# Nanobody recognition of a bacterial DUF488 domain-containing protein

## The binding site

A surface that mixes hydrophobic side chains with charges of both signs poses a problem of placement: a binder must cover the nonpolar groups while pairing with charges whose neighbours may repel it. The site considered here, on a bacterial DUF488 domain-containing protein, is such a surface, and the binder is a nanobody (VHH). All structures and effects on binding are a prediction model's presumably reasonable guesses, not measurements.

Target sequence: MSKIKIAIQRAYDAPAEEEESFRVLVDRLWPRGLKKENLELDFWAKDISPSAEVRKKYHSHPDDFAAFKKSYLKELESNPNLDFLTKELGKHKRIILLYASKDKEHNNAVVLKEFLEKKMG

Starting nanobody: QVQLVESGGGLVQAGGSLRLACIASGRTSILKISAWFRQAPGKEREFVAAILLLDGDAYYGESVKGRFTISRDNAKNTVYLQMNRLKPEDTAVYFCAAEYVTTFKPGDPGEYDFWGQGTQVTVSS

The predicted pose of the binder on its target:
Amino acid sequence: MSKIKIAIQRAYDAPAEEEESFRVLVDRLWPRGLKKENLELDFWAKDISPSAEVRKKYHSHPDDFAAFKKSYLKELESNPNLDFLTKELGKHKRIILLYASKDKEHNNAVVLKEFLEKKMG
Amino acid sequence: QVQLVESGGGLVQAGGSLRLACIASGRTSILKISAWFRQAPGKEREFVAAILLLDGDAYYGESVKGRFTISRDNAKNTVYLQMNRLKPEDTAVYFCAAEYVTTFKPGDPGEYDFWGQGTQVTVSS
Repeated sequence: MSKIKIAIQRAYDAPAEEEESFRVLVDRLWPRGLKKENLELDFWAKDISPSAEVRKKYHSHPDDFAAFKKSYLKELESNPNLDFLTKELGKHKRIILLYASKDKEHNNAVVLKEFLEKKMG
Repeated sequence: QVQLVESGGGLVQAGGSLRLACIASGRTSILKISAWFRQAPGKEREFVAAILLLDGDAYYGESVKGRFTISRDNAKNTVYLQMNRLKPEDTAVYFCAAEYVTTFKPGDPGEYDFWGQGTQVTVSS
């Protein structure tokens, strides 16, 4: 039984050299200044990303990641696109979730990674 | 920059078959998804089929499922649409589309930046 390995990486950072992976953008909005042709992206899972309401609330209270995490997890649990996402991800041994935020520890990709590890692990 | 050219359209009797081809040129090595759409006069553009270029997984519109097959030949930068058991309702201009990234919504024409000029398919009764 193979276990899927999930990592996260900021979309603006250089990709890891010669790593075989399935690269998934998990932001709802395209990262500013990146061209689709230059970002080697395999899948854009924008419909699994936090809603505009959750994002706006977190922008207003950036010190409260716990509230953001709780709200986003609630959206994930009822997201109609979840089964499609997990089916697509399950085809690959290594997944990289890409995100745009400058905060590498407190962002939507961190939350999604934890959720997917429980769901697919 | 990608250019798409369709071929294989024409006139065919109901019950017949046609095979469309979409040849891509330009910066094609990073394309991730290709699709066929169709548009009949006075109607909205309708999703026909899409294929993920990396693994060949295919998606179909309800009206063509079971009758049409999308496939690809990455060495030739070509995507095919095999259309079997054609009906007069399949009469339309068929457009090839492609994109550098795939989403959950392969059937949304707004998800594609590159489009061919279209090829006419006419199915007579």

Numbering is sequential along each chain, without an antibody scheme. The nanobody's CDR3 runs along a target loop spanning Leu41 to Ala45, and its Phe104 lies among target residues including Phe43, Phe84 and Leu85. CDR1 meets target Glu37 and Asp42, while CDR2 faces the target helix bearing Glu88 and Lys91. Each trial modifies the baseline, the best design so far, and is compared with it.

## CDR3 and CDR1 around the target loop

Trial 1 puts glycine in place of Lys105, a CDR3 residue that forms a salt bridge with target Asp47. Predicted binding is essentially unchanged, and the baseline stays. The bridge disappears, but binder Lys32 gains a salt bridge and binder Thr102 a backbone hydrogen bond with target Asp42, while binder Phe104 reaches target Ile48. These gains may offset the loss.

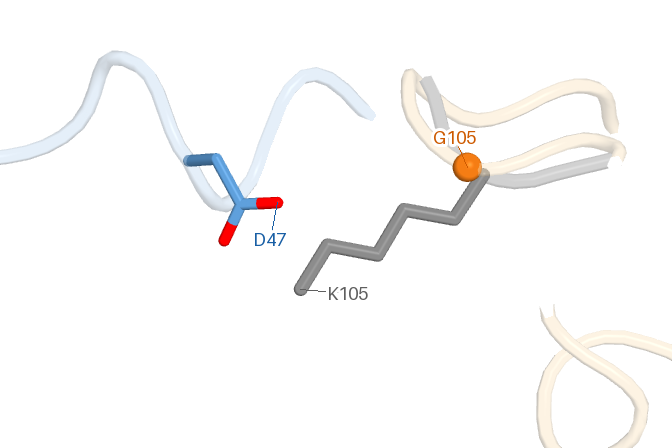
Glycine (orange) in place of binder Lys105 (gray), with target Asp47 in blue. Here and below, any dashes link polar atoms that lie close in one sampled model; the description keeps to bonds found in a majority of the models.

Trial 2 tests valine in place of Tyr100, which rests against target Lys36 and Glu37 from CDR3. Computed binding holds about level, and tyrosine is retained. Valine touches only Lys36, which binder Val101 now leaves, and the additional contacts of trial 1 appear again. The aromatic ring seems dispensable in this setting.

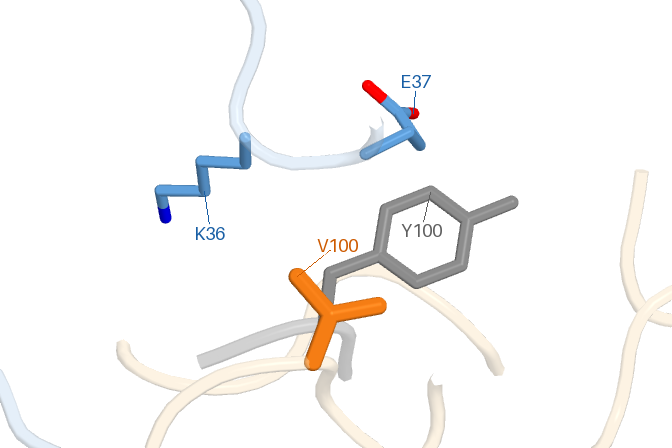
Valine in place of binder Tyr100, beside target Lys36 and Glu37.

Trial 3 introduces tyrosine in place of Lys32, a CDR1 residue that touches target Asp42 and hydrogen-bonds to the backbone of target Leu41. Predicted affinity is far lower, and the substitution is dropped. The variant cannot be placed reliably on the target, so its contacts are unknown. A bulky neutral ring plausibly suits this acidic spot less well than a flexible cation.

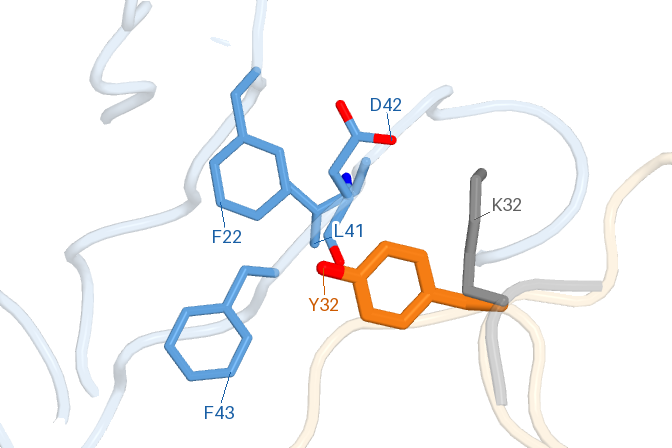
Tyrosine in place of binder Lys32, laid onto the earlier design's pose, with target Phe22, Leu41, Asp42 and Phe43.

Trial 4 puts aspartate in place of Glu99, a CDR3 residue that only grazes target Lys36. Predicted binding is improved, and this design becomes the baseline. Aspartate forms a salt bridge with Lys36, probably because the shorter side chain positions the same charge better. The additional contacts of trial 1 also appear, but they have previously come without a net gain, making the Lys36 bridge the likelier cause.

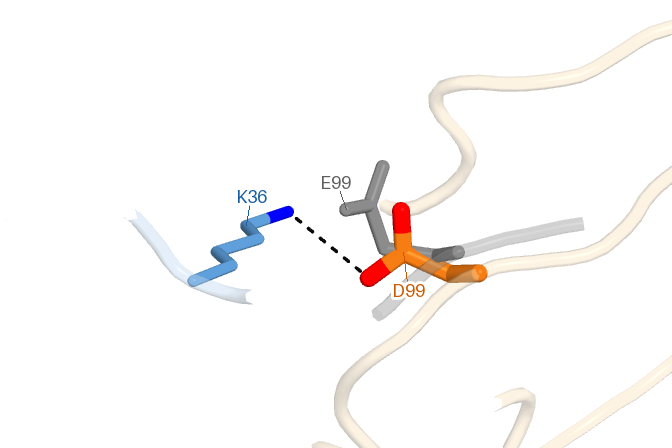
Aspartate in place of binder Glu99, with target Lys36.

Trial 5 tests isoleucine in place of Thr102, which lies against target Phe43 and makes backbone hydrogen bonds with target Asp42 and Trp44. The modelled interaction is about as strong as before, so the baseline stands. All these contacts persist, as is reasonable for a main-chain pairing that does not use the threonine hydroxyl.

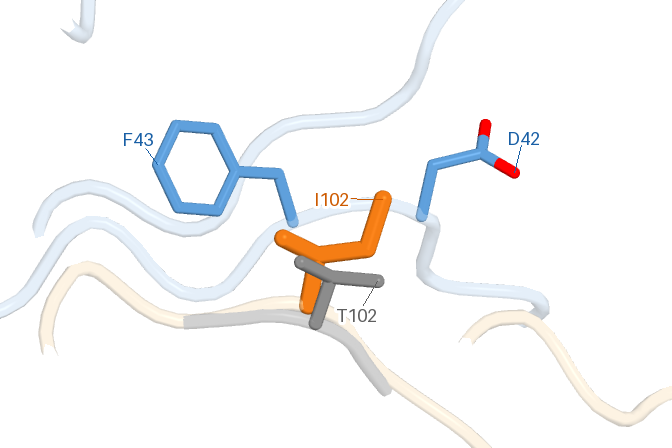
Isoleucine in place of binder Thr102, alongside target Asp42 and Phe43.

Trial 6 returns to glycine in place of Lys105, the partner of target Asp47, now in a binder carrying Asp99. Computed binding goes down sharply, and lysine stays. No dependable bound arrangement emerges. Losing a salt bridge and loosening the loop could both matter, but the same substitution is tolerated in trial 1, so its cost apparently depends on the surrounding sequence.

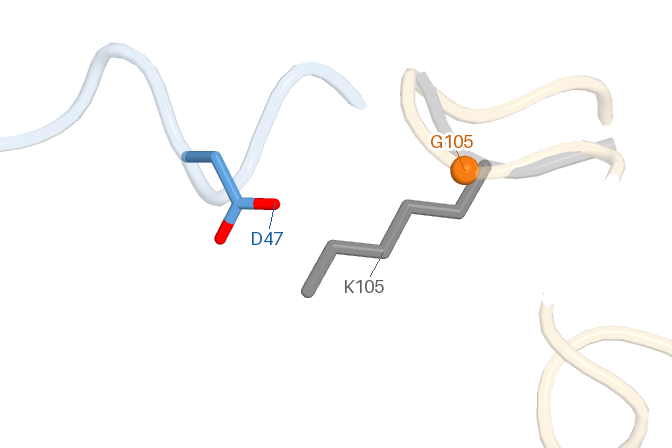
Glycine in place of binder Lys105, with target Asp47.

Trial 7 introduces isoleucine in place of Val101, which nestles among target Lys36, Leu41, Phe43 and Trp44. The modelled interaction gets much weaker, and valine is kept. The geometry of the complex is too uncertain to assign contacts, though the extra carbon may be hard to accommodate in this enclosed position.

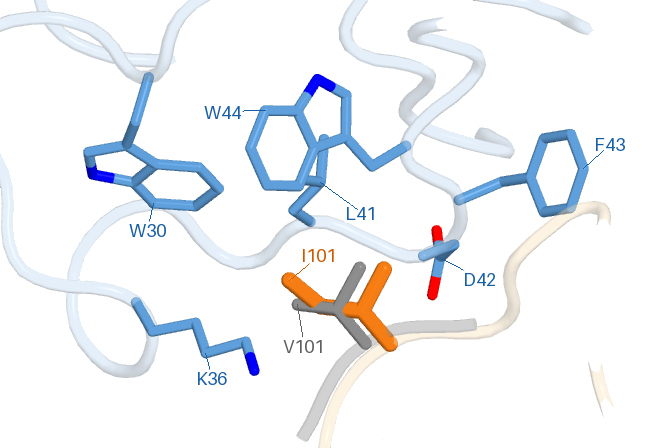
Isoleucine in place of binder Val101, among target Trp30, Lys36, Leu41, Asp42, Phe43 and Trp44.

## CDR2 and CDR3 at the margins of contact

Trial 8 puts proline in place of Leu52, a CDR2 residue in glancing contact with target Glu88 and Lys91. This is predicted to diminish binding greatly and is not kept. The model offers no trustworthy placement of the nanobody. Proline restricts the backbone and removes an amide hydrogen, so it may distort CDR2 where leucine supports it.

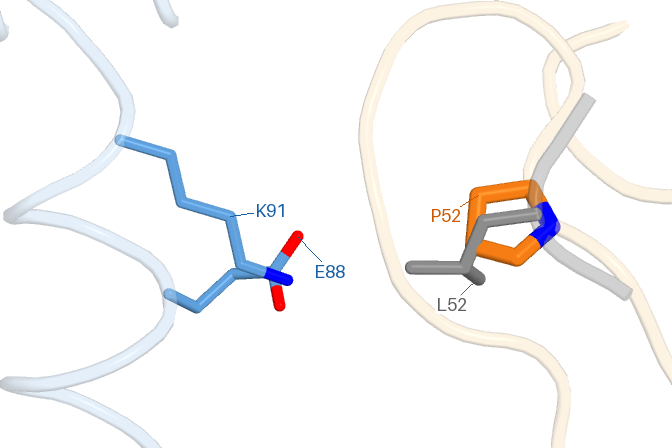
Proline in place of binder Leu52, with target Glu88 and Lys91.

Trial 9 tests valine in place of Thr103, a CDR3 residue that brushes target Phe43, Trp44 and Phe84. Predicted binding is reduced, and threonine remains. Valine makes the same faint contacts, while binder Arg27 loses touch with target Glu37. Since valine and threonine are nearly the same shape, the hydroxyl may matter, perhaps for the loop's conformation.

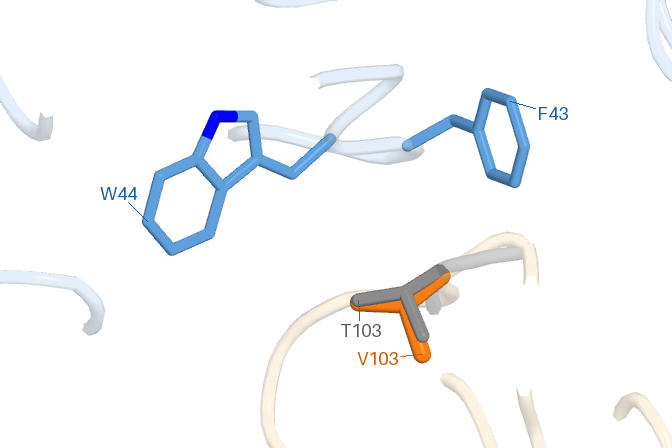
Valine in place of binder Thr103, near target Phe43 and Trp44.

Trial 10 introduces isoleucine in place of Pro106, a CDR3 residue with no persistent contact with the target. Computed binding goes up, and Ile106 joins Asp99 in the baseline. Isoleucine does not engage the target either, so contacts do not explain the gain. Releasing proline's backbone constraint may let the loop settle more favorably.

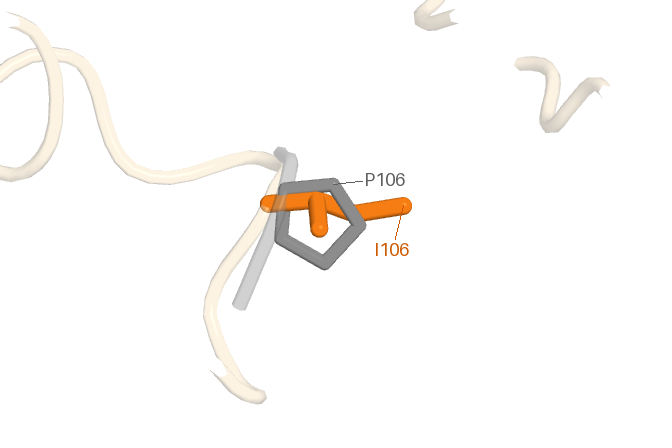
Isoleucine in place of binder Pro106, with no target residue near enough to draw.

Trial 11 puts glutamate in place of Leu52, still just within reach of target Glu88 and Lys91. Predicted affinity is much lower, and leucine is retained. The binding geometry is left unresolved. Repulsion from Glu88 is possible, but together with the proline result this suggests that leucine helps hold CDR2 in shape.

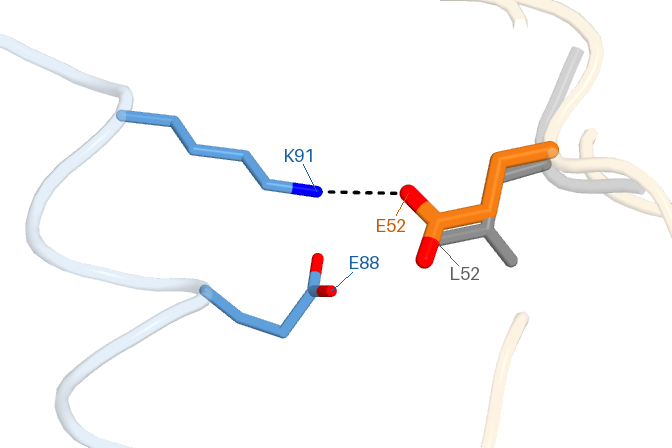
Glutamate in place of binder Leu52, with target Glu88 and Lys91.

Trial 12 tests glycine in place of Thr103, which in this baseline lightly touches target Phe43 and Trp44. The modelled interaction gets weaker, and the substitution is set aside. Glycine grazes those residues and target Phe84, which explains little. Both glycine and valine lack the hydroxyl, consistent with a structural role for threonine.

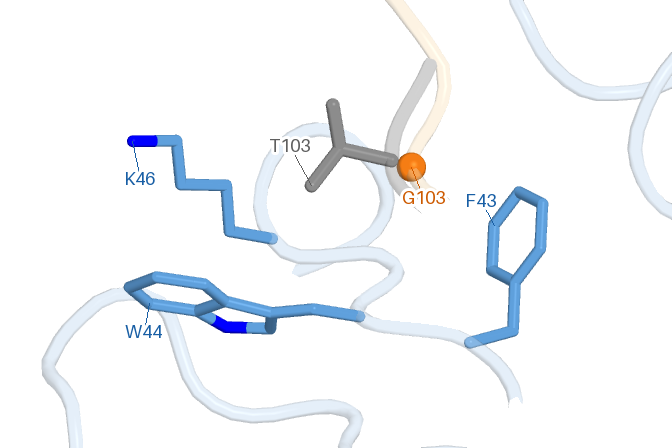
Glycine in place of binder Thr103, near target Phe43, Trp44 and Lys46.

## The hydrophobic patch and its charged flanks

Trial 13 revisits isoleucine in place of Val101, with Ile106 now in the binder and valine still contacting target Lys36, Leu41, Phe43 and Trp44. Computed binding goes down, so valine stays. Isoleucine keeps these neighbours and also reaches target Trp30. An added contact need not mean a better fit: on both baselines tested, the smaller side chain seems better matched to the space.

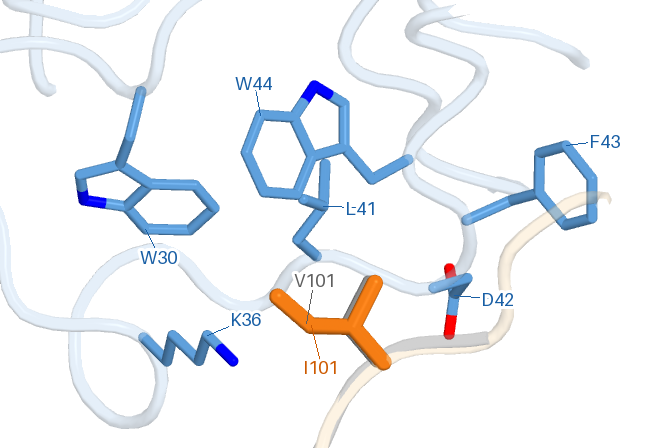
Isoleucine in place of binder Val101, surrounded by target Trp30, Lys36, Leu41, Asp42, Phe43 and Trp44.

Trial 14 combines asparagine in place of Asp57 with lysine in place of Asp113. In CDR2, Asp57 bridges to target Lys91 while lying near the like-charged target Glu88; in CDR3, Asp113 bridges to target Lys36. Predicted binding is greatly reduced, and neither substitution is kept.

Binder Asn57 hydrogen-bonds to Glu88 and still touches Lys91, whereas binder Lys113 finds no lasting partner. Elsewhere, binder Asp55 loses its bridge to Lys91, and binder Arg27 and Lys32 lose packing against target Glu37 and Asp42, respectively. Binder Leu52 gains contact with Glu88, and binder Leu54 with target Phe22. Lost salt bridges and a charge reversal near Lys36 probably outweigh the relief of repulsion at Glu88, although the effects of the substitutions cannot be separated.

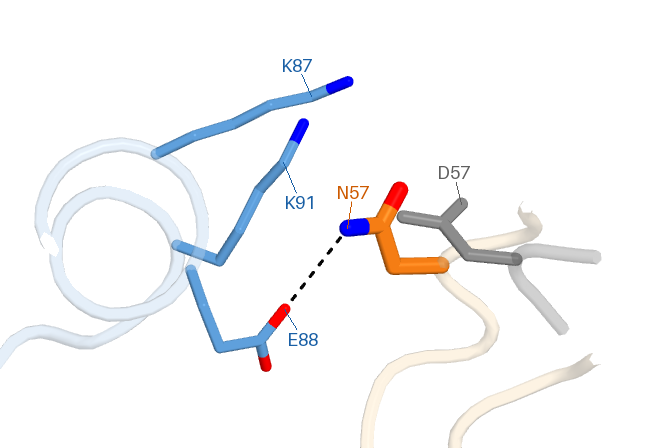
Asparagine in place of binder Asp57, with target Lys87, Glu88 and Lys91.

## CDR1 and CDR3 along the acidic edge and beyond

Trial 15 pairs leucine in place of Ile30 with isoleucine in place of Thr102. In CDR1, Ile30 leans on target Glu37, while Thr102 in CDR3 touches target Phe43 and pairs with the backbone of target Asp42 and Trp44. The combination is predicted to boost binding, and both substitutions enter the baseline. The contacts stay the same and offer no explanation. Ile102 alone makes little difference in trial 5, but that baseline differs and Leu30 is not tested alone, so the gain can be assigned only to the pair.

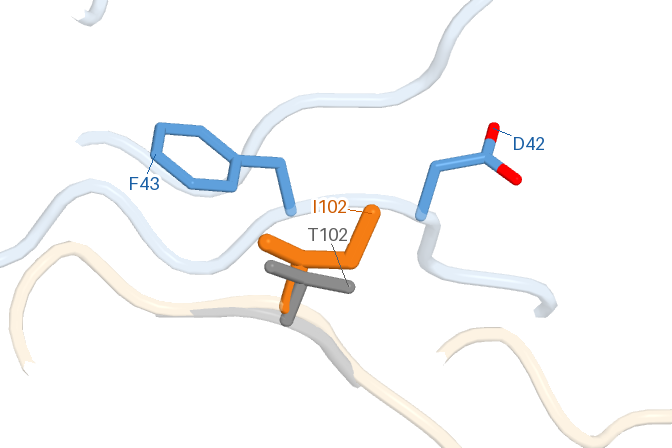
Isoleucine in place of binder Thr102, beside target Asp42 and Phe43.

Trial 16 again puts tyrosine in place of Lys32, which now lies against target Asp42 and forms a salt bridge with it. Computed binding goes down steeply, and lysine is retained. Tyrosine instead meets target Phe22 and hydrogen-bonds to target His92. Binder Ile102 gains contact with target Glu88, binder Asp55 moves away from it, and binder Leu30 leaves target Glu37. These scattered changes suggest that the nanobody shifts without its lysine anchor, and that the new contacts are poor compensation.

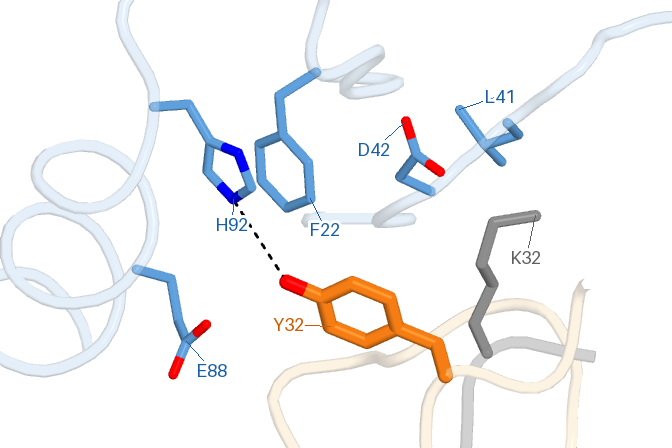
Tyrosine in place of binder Lys32, with target Phe22, Leu41, Asp42, Glu88 and His92.

Trial 17 tests asparagine in place of Asp108, a CDR3 residue that makes no sustained contact with the target. Predicted affinity is about the same, and the baseline stands. Asparagine is similarly unengaged, so this charge probably contributes little to recognition.

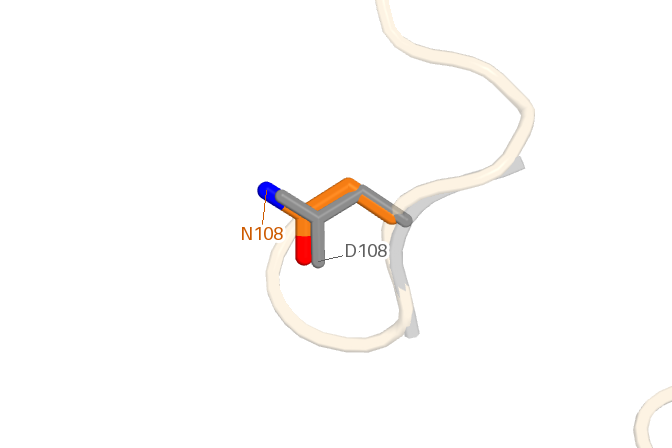
Asparagine in place of binder Asp108, with no target residue close enough to show.

Trial 18 introduces asparagine in place of Arg27, a CDR1 residue resting against target Glu37. Predicted binding is effectively unchanged, and arginine stays. The shorter, neutral side chain loses the contact, which suggests that it carries little weight.

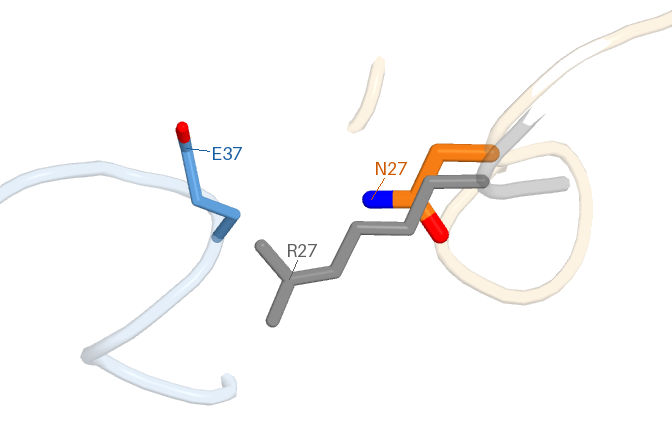
Asparagine in place of binder Arg27, with target Glu37.

## The whole interface

The best design is the baseline established in trial 15, with leucine in place of Ile30, aspartate in place of Glu99, isoleucine in place of Thr102 and isoleucine in place of Pro106. Its predicted affinity is far higher than that of the starting nanobody, and its interface is modelled with confidence.

Final nanobody: QVQLVESGGGLVQAGGSLRLACIASGRTSLLKISAWFRQAPGKEREFVAAILLLDGDAYYGESVKGRFTISRDNAKNTVYLQMNRLKPEDTAVYFCAADYVITFKIGDPGEYDFWGQGTQVTVSS

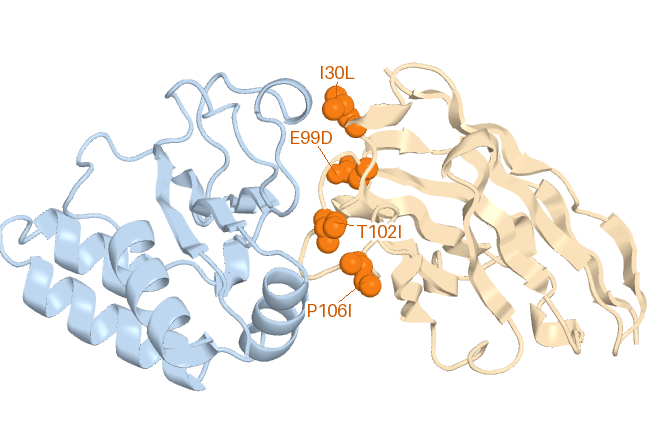
The final complex, with the target in pale blue, the binder in pale orange and side chains that differ from the start as orange spheres.

The predictions favor a CDR3 that pairs its backbone with the target loop at Asp42 and Trp44, using either threonine or isoleucine at binder position 102. Nearby in the binder, they prefer valine to isoleucine at 101, threonine to valine or glycine at 103, and isoleucine to proline at 106. Binder Phe104 spans target Phe43, Ile48, Phe84 and Leu85, suggesting a need for a large hydrophobic side chain, although no trial tests it.

Around this core, the predictions favor complementary charges. Binder Lys32 meets target Asp42, binder Asp99 and Asp113 meet target Lys36, and binder Lys105 meets target Asp47, though its importance varies with context. The final model also pairs binder Glu111 with target Lys46, and the CDR2 aspartates with the target's Lys87 and Lys91 patch. Binder positions 27 and 108 tolerate asparagine, and position 100 tolerates valine in the starting design.

The predictions disfavor tyrosine at binder position 32, proline or glutamate at 52, and neutralizing Asp57 together with reversing the charge of Asp113. They also argue for keeping binder Leu52 and Thr103, which make little contact with the target yet lower computed binding in every replacement tried.